# Nanobody changes against a Magnetospirillum nucleotidyl transferase domain protein

The target is a polymerase nucleotidyl transferase domain-containing protein from an unclassified Magnetospirillum.

Target sequence: MAKLDDVLAVLRAHADELRARGVLHAGVFGSVARGEDTGESDVDVAVEFDPAHPVGLFQFVAIERTISDLLGSPVDMIELHEMSRPRFRQAVERDRVDAF

Starting nanobody binder, numbered sequentially: QVQLQESGGGLVAAGGSLRLSCAASGNTFNINKMGWYRQAPGKERELVASIAIDGSARYADSVKGRFTISRDNAKNTVYLAMASLKPEDTAVYYCAARDAFSPLGPARHPEGWNYWGQGTQVTVSS

A model of the two together, with the target as the first chain:
């Protein structure tokens, strides 16, 4: 819980920067969101990109790197889309806590 | 759509070195990460190392300082240089690749990786 609050606070504080890169919404899921992290866990971040701001592969990796640098932790970023993988999508939606 | 082919495995004495290669072919346009998993008999697959297209690399604690992952983007090939090998490193090593826009799960889990090679055996004798 303490790590979740810290992660959310950092994401919210940098929301304008992330939006300028095409990130409309960002949230945390996985072990950090469930309060089950070990301190060495990756932070699982779900993002929604602005459709008017296309994000290619290199931009995707750069955004993930930026979030990791801001958090001081490894990040596993995924794009929230209409996912065809119900189990993975369901797990993300069940756990997700939105930053912005 | 993406095929992964490992090579470079074999038998080596403890303290020795090996270099694994994994060539990717097919529709590699959205592959943001490639990496190596290993599976010893009776154990689950574990992530050994991964590398993103920008060259940033991650390692399991058990191999840090001994193994180096690298990639040649022009050849769509990743390498795992393994030094100071221990009998505990004995396993089948699998190359894996992950699609940035269609992930199957978290990157820390084997199920989160879209494509897999057939594996190459590494055996370290004491």
């Amino acid at each position: 819980m303490a790590k979740l609050d810290d992660v959310l606070a950092v994401l919210r504080a940098h929301a304008d920067e992330l939006r300028a890169r095409g990130v409309l919404h960002a949230g945390v899921f996985g072990s950090v969101a469930r309060g089950e992290d070990t301190g060495e866990s990756d932070v699982d971040v779900a993002v929604e990109f602005d459709p008017a701001h296309p994000v290619g592969l290199f931009q995707f990796v750069a955004i993930e790197r930026t979030i990791s640098d801001l958090l001081g932790s490894p990040v596993d970023m995924i794009e929230l889309h209409e996912m065809s993988r119900p189990r993975f999508r369901q797990a993300v939606e069940r756990d997700r806590v939105d930053a912005f | 759509q993406v095929q992964l082919q490992e090579s470079g495995g074999g038998l080596v004495a403890a303290g020795g070195s090996l270099r694994l290669s994994c060539a990717a072919s097919g529709n590699t346009f959205n592959i943001n990460k490639m990496g190596w998993y290993r599976q010893a008999p009776g154990k689950e697959r574990e992530l050994v190392a991964s590398i993103a297209i920008d060259g940033s690399a991650r390692y399991a604690d058990s191999v840090k300082g001994r193994f180096t992952i690298s990639r040649d983007n022009a050849k769509n090939t990743v390498y795992l240089a393994m030094a100071s090998l221990k009998p505990e490193d004995t396993a089948v090593y699998y190359c894996a690749a992950r699609d940035a826009f269609s992930p199957l799960g978290p990157a820390r889990h084997p199920e989160g990786w879209n494509y897999w090679g057939q594996g190459t055996q590494v055996t370290v004798s004491s």

All structures and binding effects here are computed predictions, not measurements.

## Trial 1: R to S at position 98

In CDR3, the binder's R98 forms a salt bridge with target D76. With S there, how would it fare against the starting design?

Prediction: Likely worse. S98 makes no steady contact, and binder K33 pairs with D76 instead. Losing a long, positive side chain near this acidic residue may be the cost.

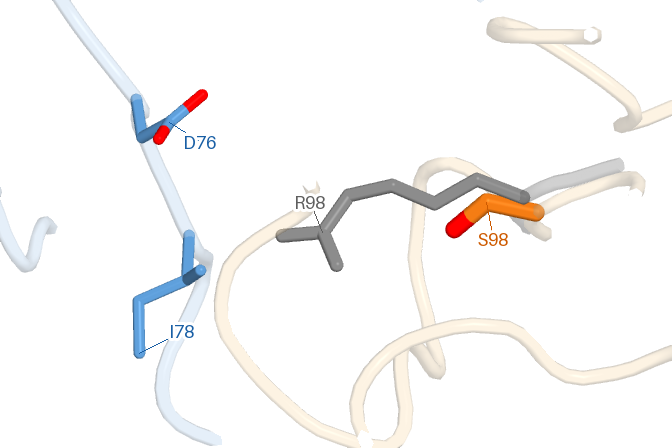
R to S at position 98 beside target D76 and I78; close-ups show old side chains gray, new ones orange and target residues blue. In every panel, a dashed line is a polar contact in that particular model; the text counts only contacts that most of the models share.

## Trial 2: N to Q at position 32, R to K at position 108

Binder N32 in CDR1 grazes target L57, F60 and V61, while R108 in CDR3 rests on target D42. Any binding penalty from these changes?

Prediction: None, and no bonus either. Q32 stays peripheral and K108 forms a salt bridge with target D44. Both keep their chemical character, which may explain the tie. The starting design remains the current lead.

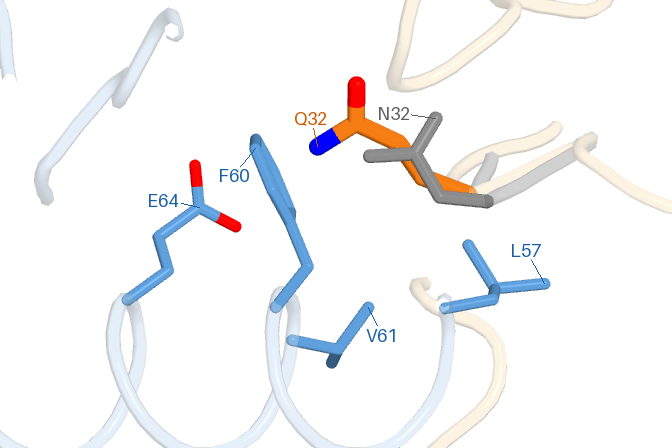
N to Q at position 32, with target L57, F60, V61 and E64.

## Trial 3: G to I at position 105

Binder G105 in CDR3 only brushes target F88. After a change to I, how well does the nanobody bind?

Prediction: Probably less well than before. No reliable pose emerges. The loop may need glycine's small size or backbone freedom.

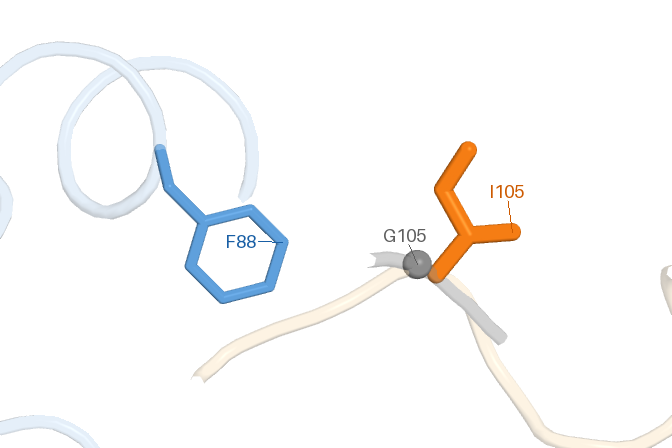
G to I at position 105, with target F88.

## Trial 4: A to L at position 100, L to Q at position 104

In the binder's CDR3, A100 lies against target F60 and L104 against target R85. Is binding worse or better with these changes?

Prediction: Worse. L100 reaches target L57 as well as F60, and Q104 adds a hydrogen bond to R85, but binder F101 loses both L57 and F60. The larger L100 may displace its neighbor, though neither change is tested alone.

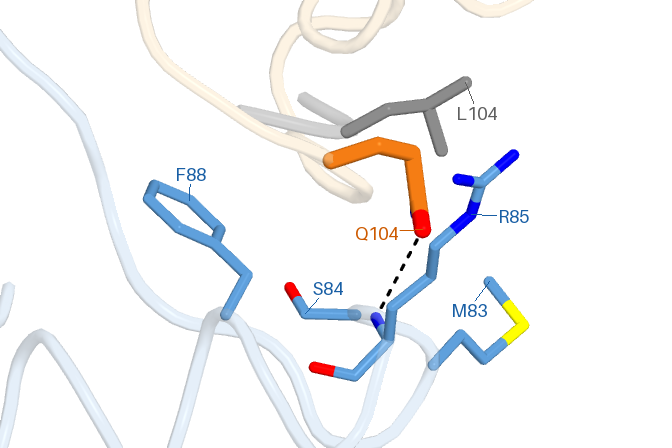
L to Q at position 104, with target M83, S84, R85 and F88.

## Trial 5: L to F at position 104, G to V at position 105

Binder L104 leans on target R85, and G105 skims target F88. With both enlarged, how would the binder compare with the current lead?

Prediction: Likely far worse. The pose becomes uncertain, perhaps because two bulkier neighbors distort the loop.

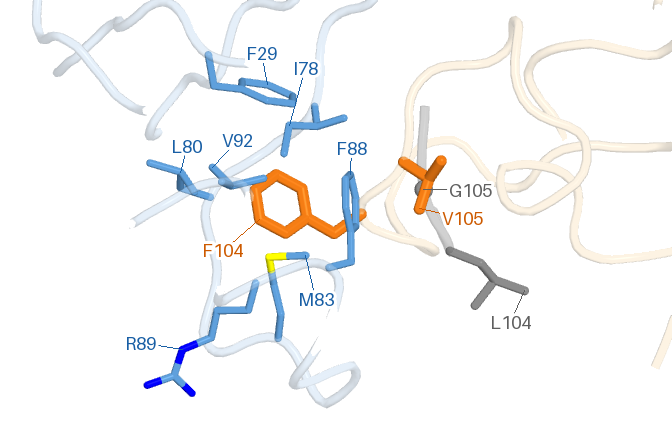
L to F at position 104 and G to V at position 105, laid onto the earlier pose near target I78, M83 and F88.

## Trial 6: G to V at position 105

Binder G105 has only slight contact with target F88. Any binding penalty from V alone?

Prediction: Yes, a penalty. V105 settles against F88 and binder P106 gains target F29 and D76, but binder P103 loses target I78. As with I, a branched side chain seems to disturb the loop.

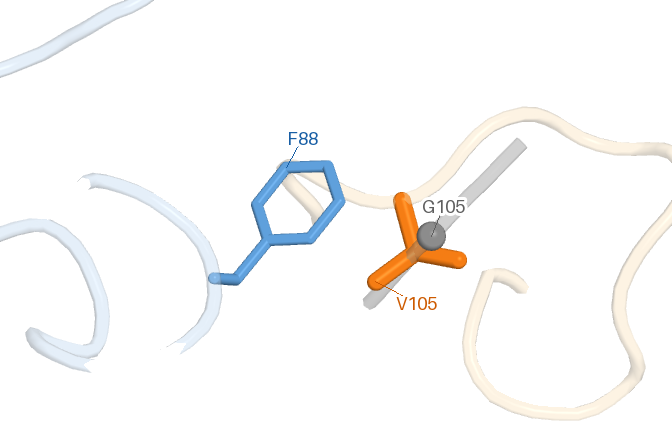
G to V at position 105, with target F88.

## Trial 7: N to Y at position 30, N to T at position 32

Binder N30 and N32 in CDR1 both graze target L57, and N32 also brushes F60 and V61. How well does the nanobody bind after these changes?

Prediction: Probably less well. Both positions stay marginal, while binder A100 and F101 gain backbone hydrogen bonds to target E79 and H81. The contacts do not explain the decline.

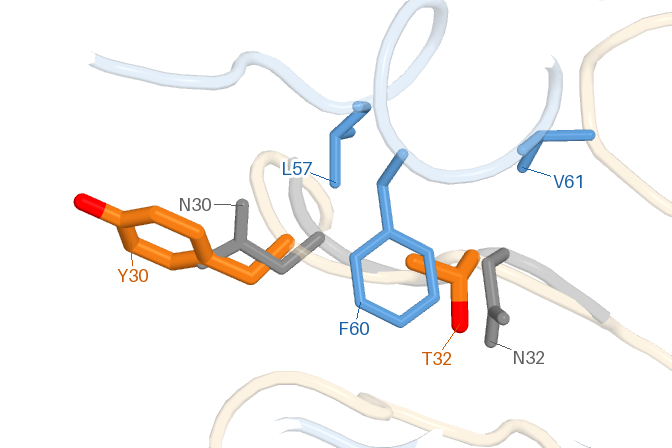
N to Y at position 30 and N to T at position 32, with target L57, F60 and V61.

## Trial 8: R to K at position 58, F to D at position 101

Binder R58 in CDR2 forms a salt bridge with target D42 and touches P74. Binder F101 in CDR3 sits against target L57 and F60. Is binding worse or better with these changes?

Prediction: Far worse, with no dependable pose. A charge on that hydrophobic patch is a plausible cause, though K58 may contribute.

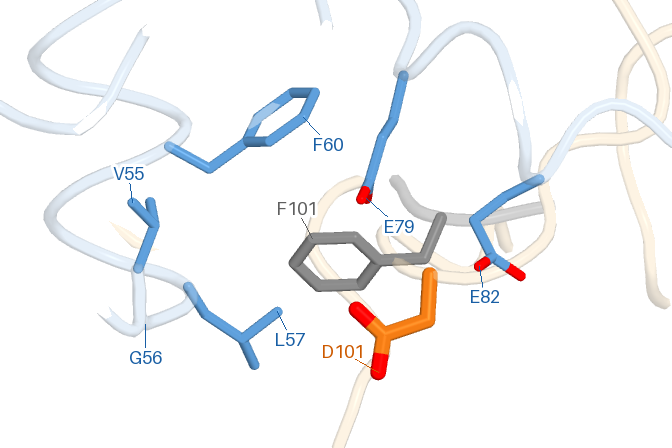
F to D at position 101, with target L57, F60, E79 and E82.

## Trial 9: N to G at position 30, K to R at position 33

In CDR1, binder N30 skims target L57 and K33 forms a salt bridge with target E64. Carrying both changes, how would the binder fare against the current lead?

Prediction: Likely worse. G30 stays marginal and R33 hardly reaches E64. The lost bridge may outweigh a new hydrogen bond from binder R58 to the backbone of target V75.

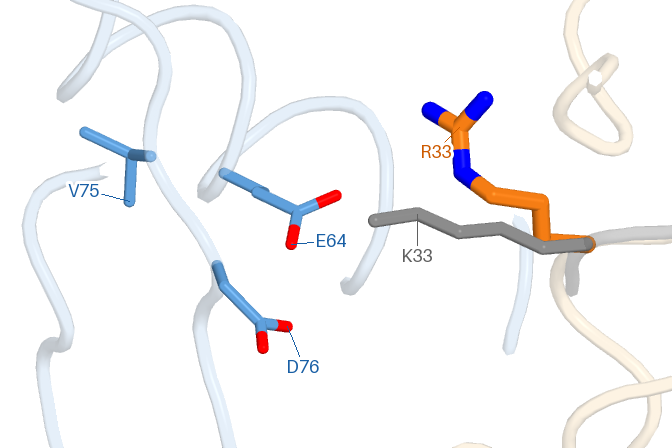
K to R at position 33, with target E64, V75 and D76.

## Trial 10: F to E at position 101

Binder F101 rests on target L57 and F60. Any binding penalty from E in its place?

Prediction: Yes, and the pose is uncertain. This single change suggests that a carboxylate cannot replace the ring's hydrophobic packing.

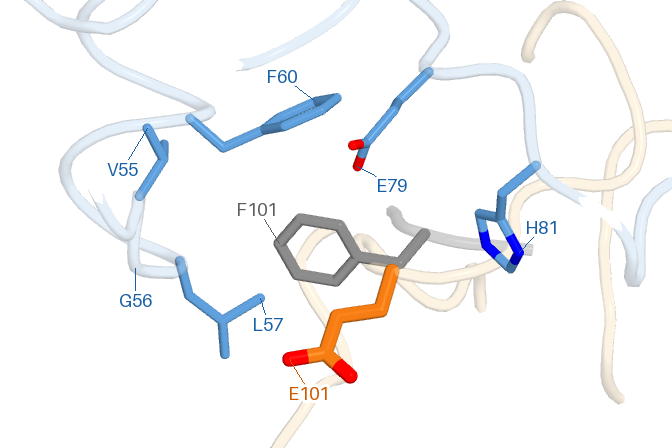
F to E at position 101, with target L57, F60, E79 and H81.

## Trial 11: P to T at position 103, R to M at position 108

In CDR3, binder P103 contacts target I78 and F88, and R108 contacts target D42. After these changes, how well does the nanobody bind?

Prediction: Probably about as well as before. T103 keeps only I78, and M108 has no lasting contact. Neither original side chain appears essential.

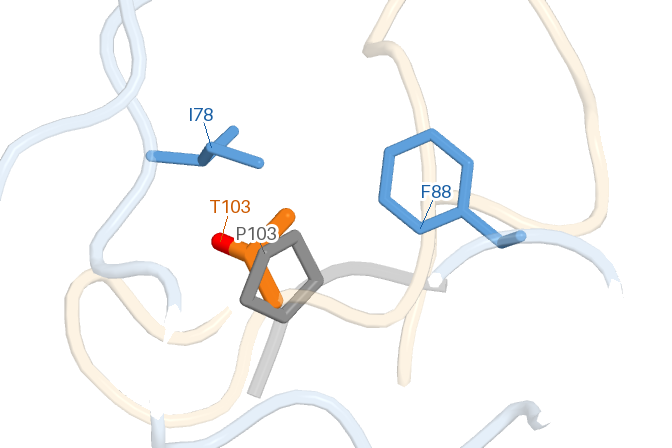
P to T at position 103, with target I78 and F88.

## Trial 12: F to V at position 29, R to K at position 98

Binder F29 in CDR1 brushes target L57, and R98 pairs with target D76. Is binding worse or better with these changes?

Prediction: Neither; about the same. V29 stays peripheral, and K98 cedes D76 to binder K33. S98 also gave up this bridge yet fared worse, so length or positive charge may matter more than the bridge itself.

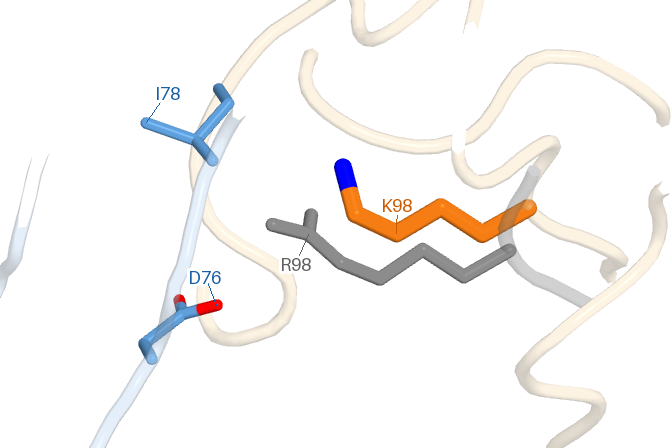
R to K at position 98, with target D76 and I78.

## Trial 13: D to Q at position 54, F to Y at position 101

Binder D54 in CDR2 lies against target V61, and F101 against target L57 and F60. How would a binder with both changes compare with the current lead?

Prediction: Likely far worse, without a reliable pose. The added hydroxyl may suit the hydrophobic patch poorly, but Q54 could equally be responsible.

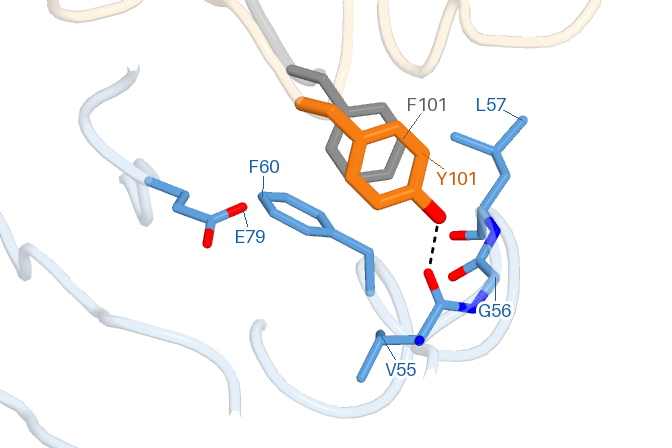
F to Y at position 101, with target V55, G56, L57 and F60.

## Trial 14: I to L at position 31, F to M at position 101

Binder I31 in CDR1 grazes target L57, while F101 presses on L57 and F60. Any binding penalty from these changes?

Prediction: Yes, a penalty, and no clear pose. Flexible methionine may not replace a flat ring, although the effect of L31 cannot be separated.

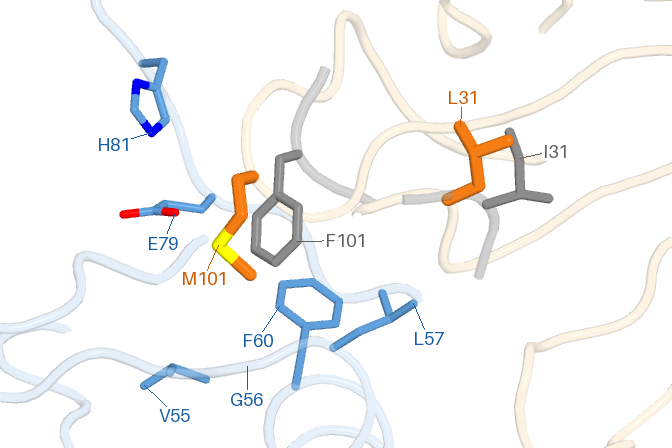
I to L at position 31 and F to M at position 101, with target G56, L57 and F60.

## Trial 15: L to D at position 104

Binder L104 rests on target R85. How well does the nanobody bind after a change to D?

Prediction: Probably better than before. D104 keeps the contact and adds a salt bridge to R85, the likely source of the gain. Binder P103 loosens from target I78, and framework D61 loses its close approach to the like-charged target E40. This becomes the current lead.

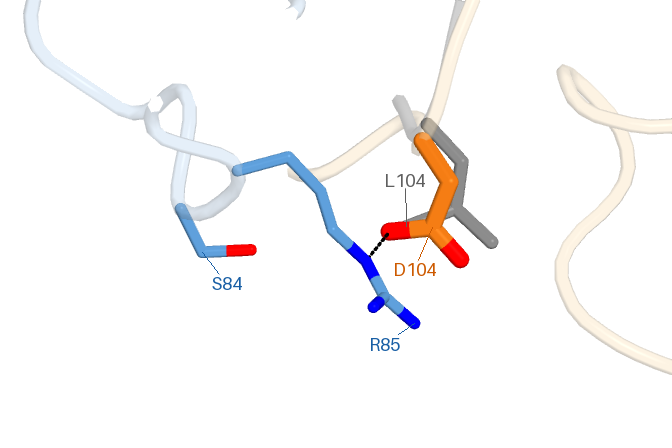
L to D at position 104, with target S84 and R85.

## Trial 16: R to K at position 98, A to Y at position 107

In CDR3, binder R98 forms a salt bridge with target D76, and the backbone of A107 hydrogen-bonds to the same residue. Is binding worse or better with these changes?

Prediction: Far worse, with no trustworthy pose. K98 was tolerated in trial 12, so suspicion falls on Y107, whose ring may crowd the backbone away from D76.

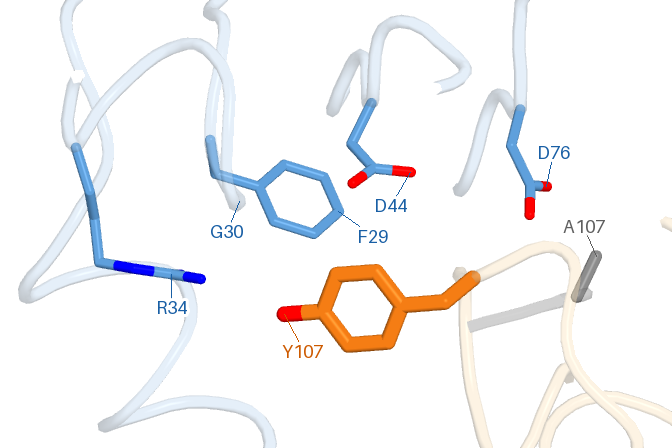
A to Y at position 107, with target F29, R34, D44 and D76.

## Trial 17: S to Y at position 56, H to W at position 109

In the current lead, binder S56 in CDR2 only brushes target R65, and H109 in CDR3 has no steady contact. How would the binder fare with both changes?

Prediction: Likely better. Y56 lies against R65, and W109 against target R87 and F88. Large rings suit arginine and aromatic surfaces, so either could help. Both join D104 in the current lead.

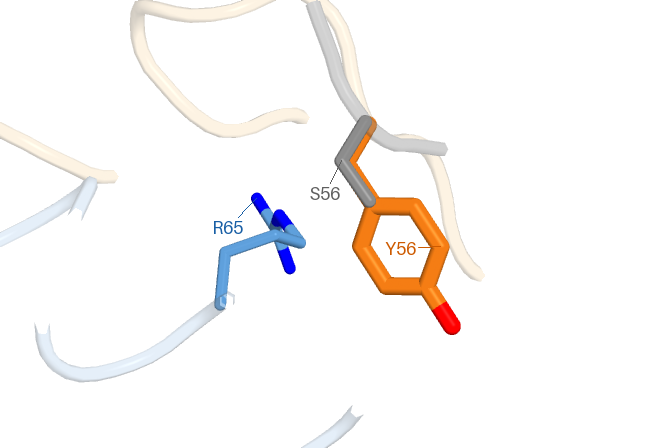
S to Y at position 56, with target R65.

## Trial 18: A to V at position 52, P to A at position 103

Binder A52 in CDR2 skims target R65, and P103 now only grazes target I78. Any binding penalty from these changes?

Prediction: None; they bring a bonus. V52 meets target V61, while A103 stays marginal. Added hydrophobic packing is a plausible reason, though a more flexible CDR3 could also help. Both changes are kept.

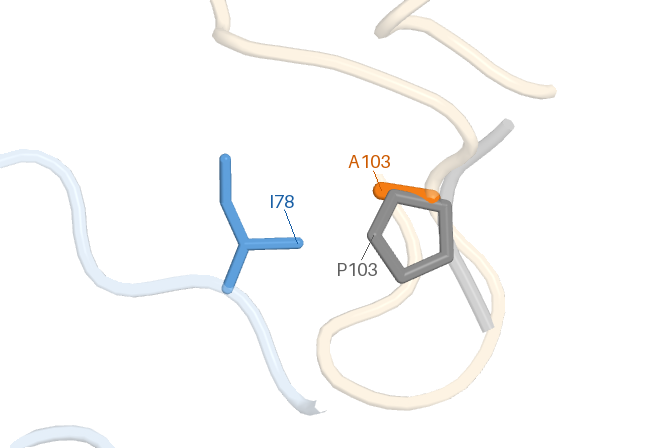
P to A at position 103, with target I78.

## The final design

The best design overall carries V52, Y56, A103, D104 and W109. It is predicted to bind far better than the starting design, with moderate confidence in the modelled interface.

Final sequence: QVQLQESGGGLVAAGGSLRLSCAASGNTFNINKMGWYRQAPGKERELVASIVIDGYARYADSVKGRFTISRDNAKNTVYLAMASLKPEDTAVYYCAARDAFSADGPARWPEGWNYWGQGTQVTVSS

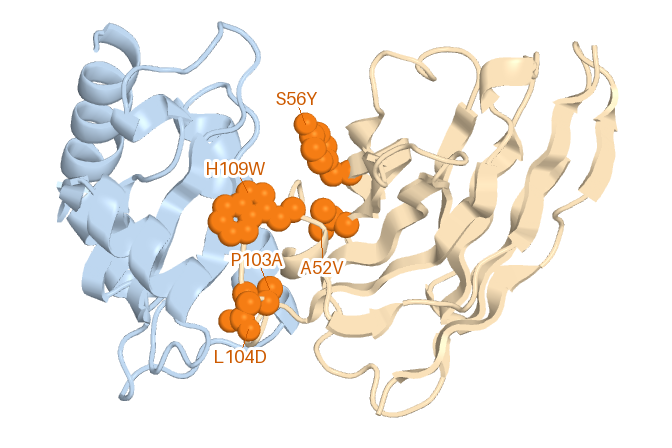
The final complex, with the target pale blue, the binder pale orange and changed side chains as orange spheres.

## What does this target want from a binder?

The predictions favor hydrophobic cover for the target's helical patch of L57, F58, F60 and V61, supplied by binder V52, I53, A100 and F101. Around it they favor complementary charges: binder R58, R98 and R108 meet target D42, D76 and D44, while binder D54, D104 and E111 meet target R65, R85 and R87. Of these, D104 has the clearest support, and R108 appears replaceable. Aromatic residues at binder positions 56 and 109, tested only together, cover target R65 and F88.

The predictions argue against branched residues at binder position 105, serine at 98 and probably bulk at 107. Every design replacing F101 also fares worse, although only E is tested alone.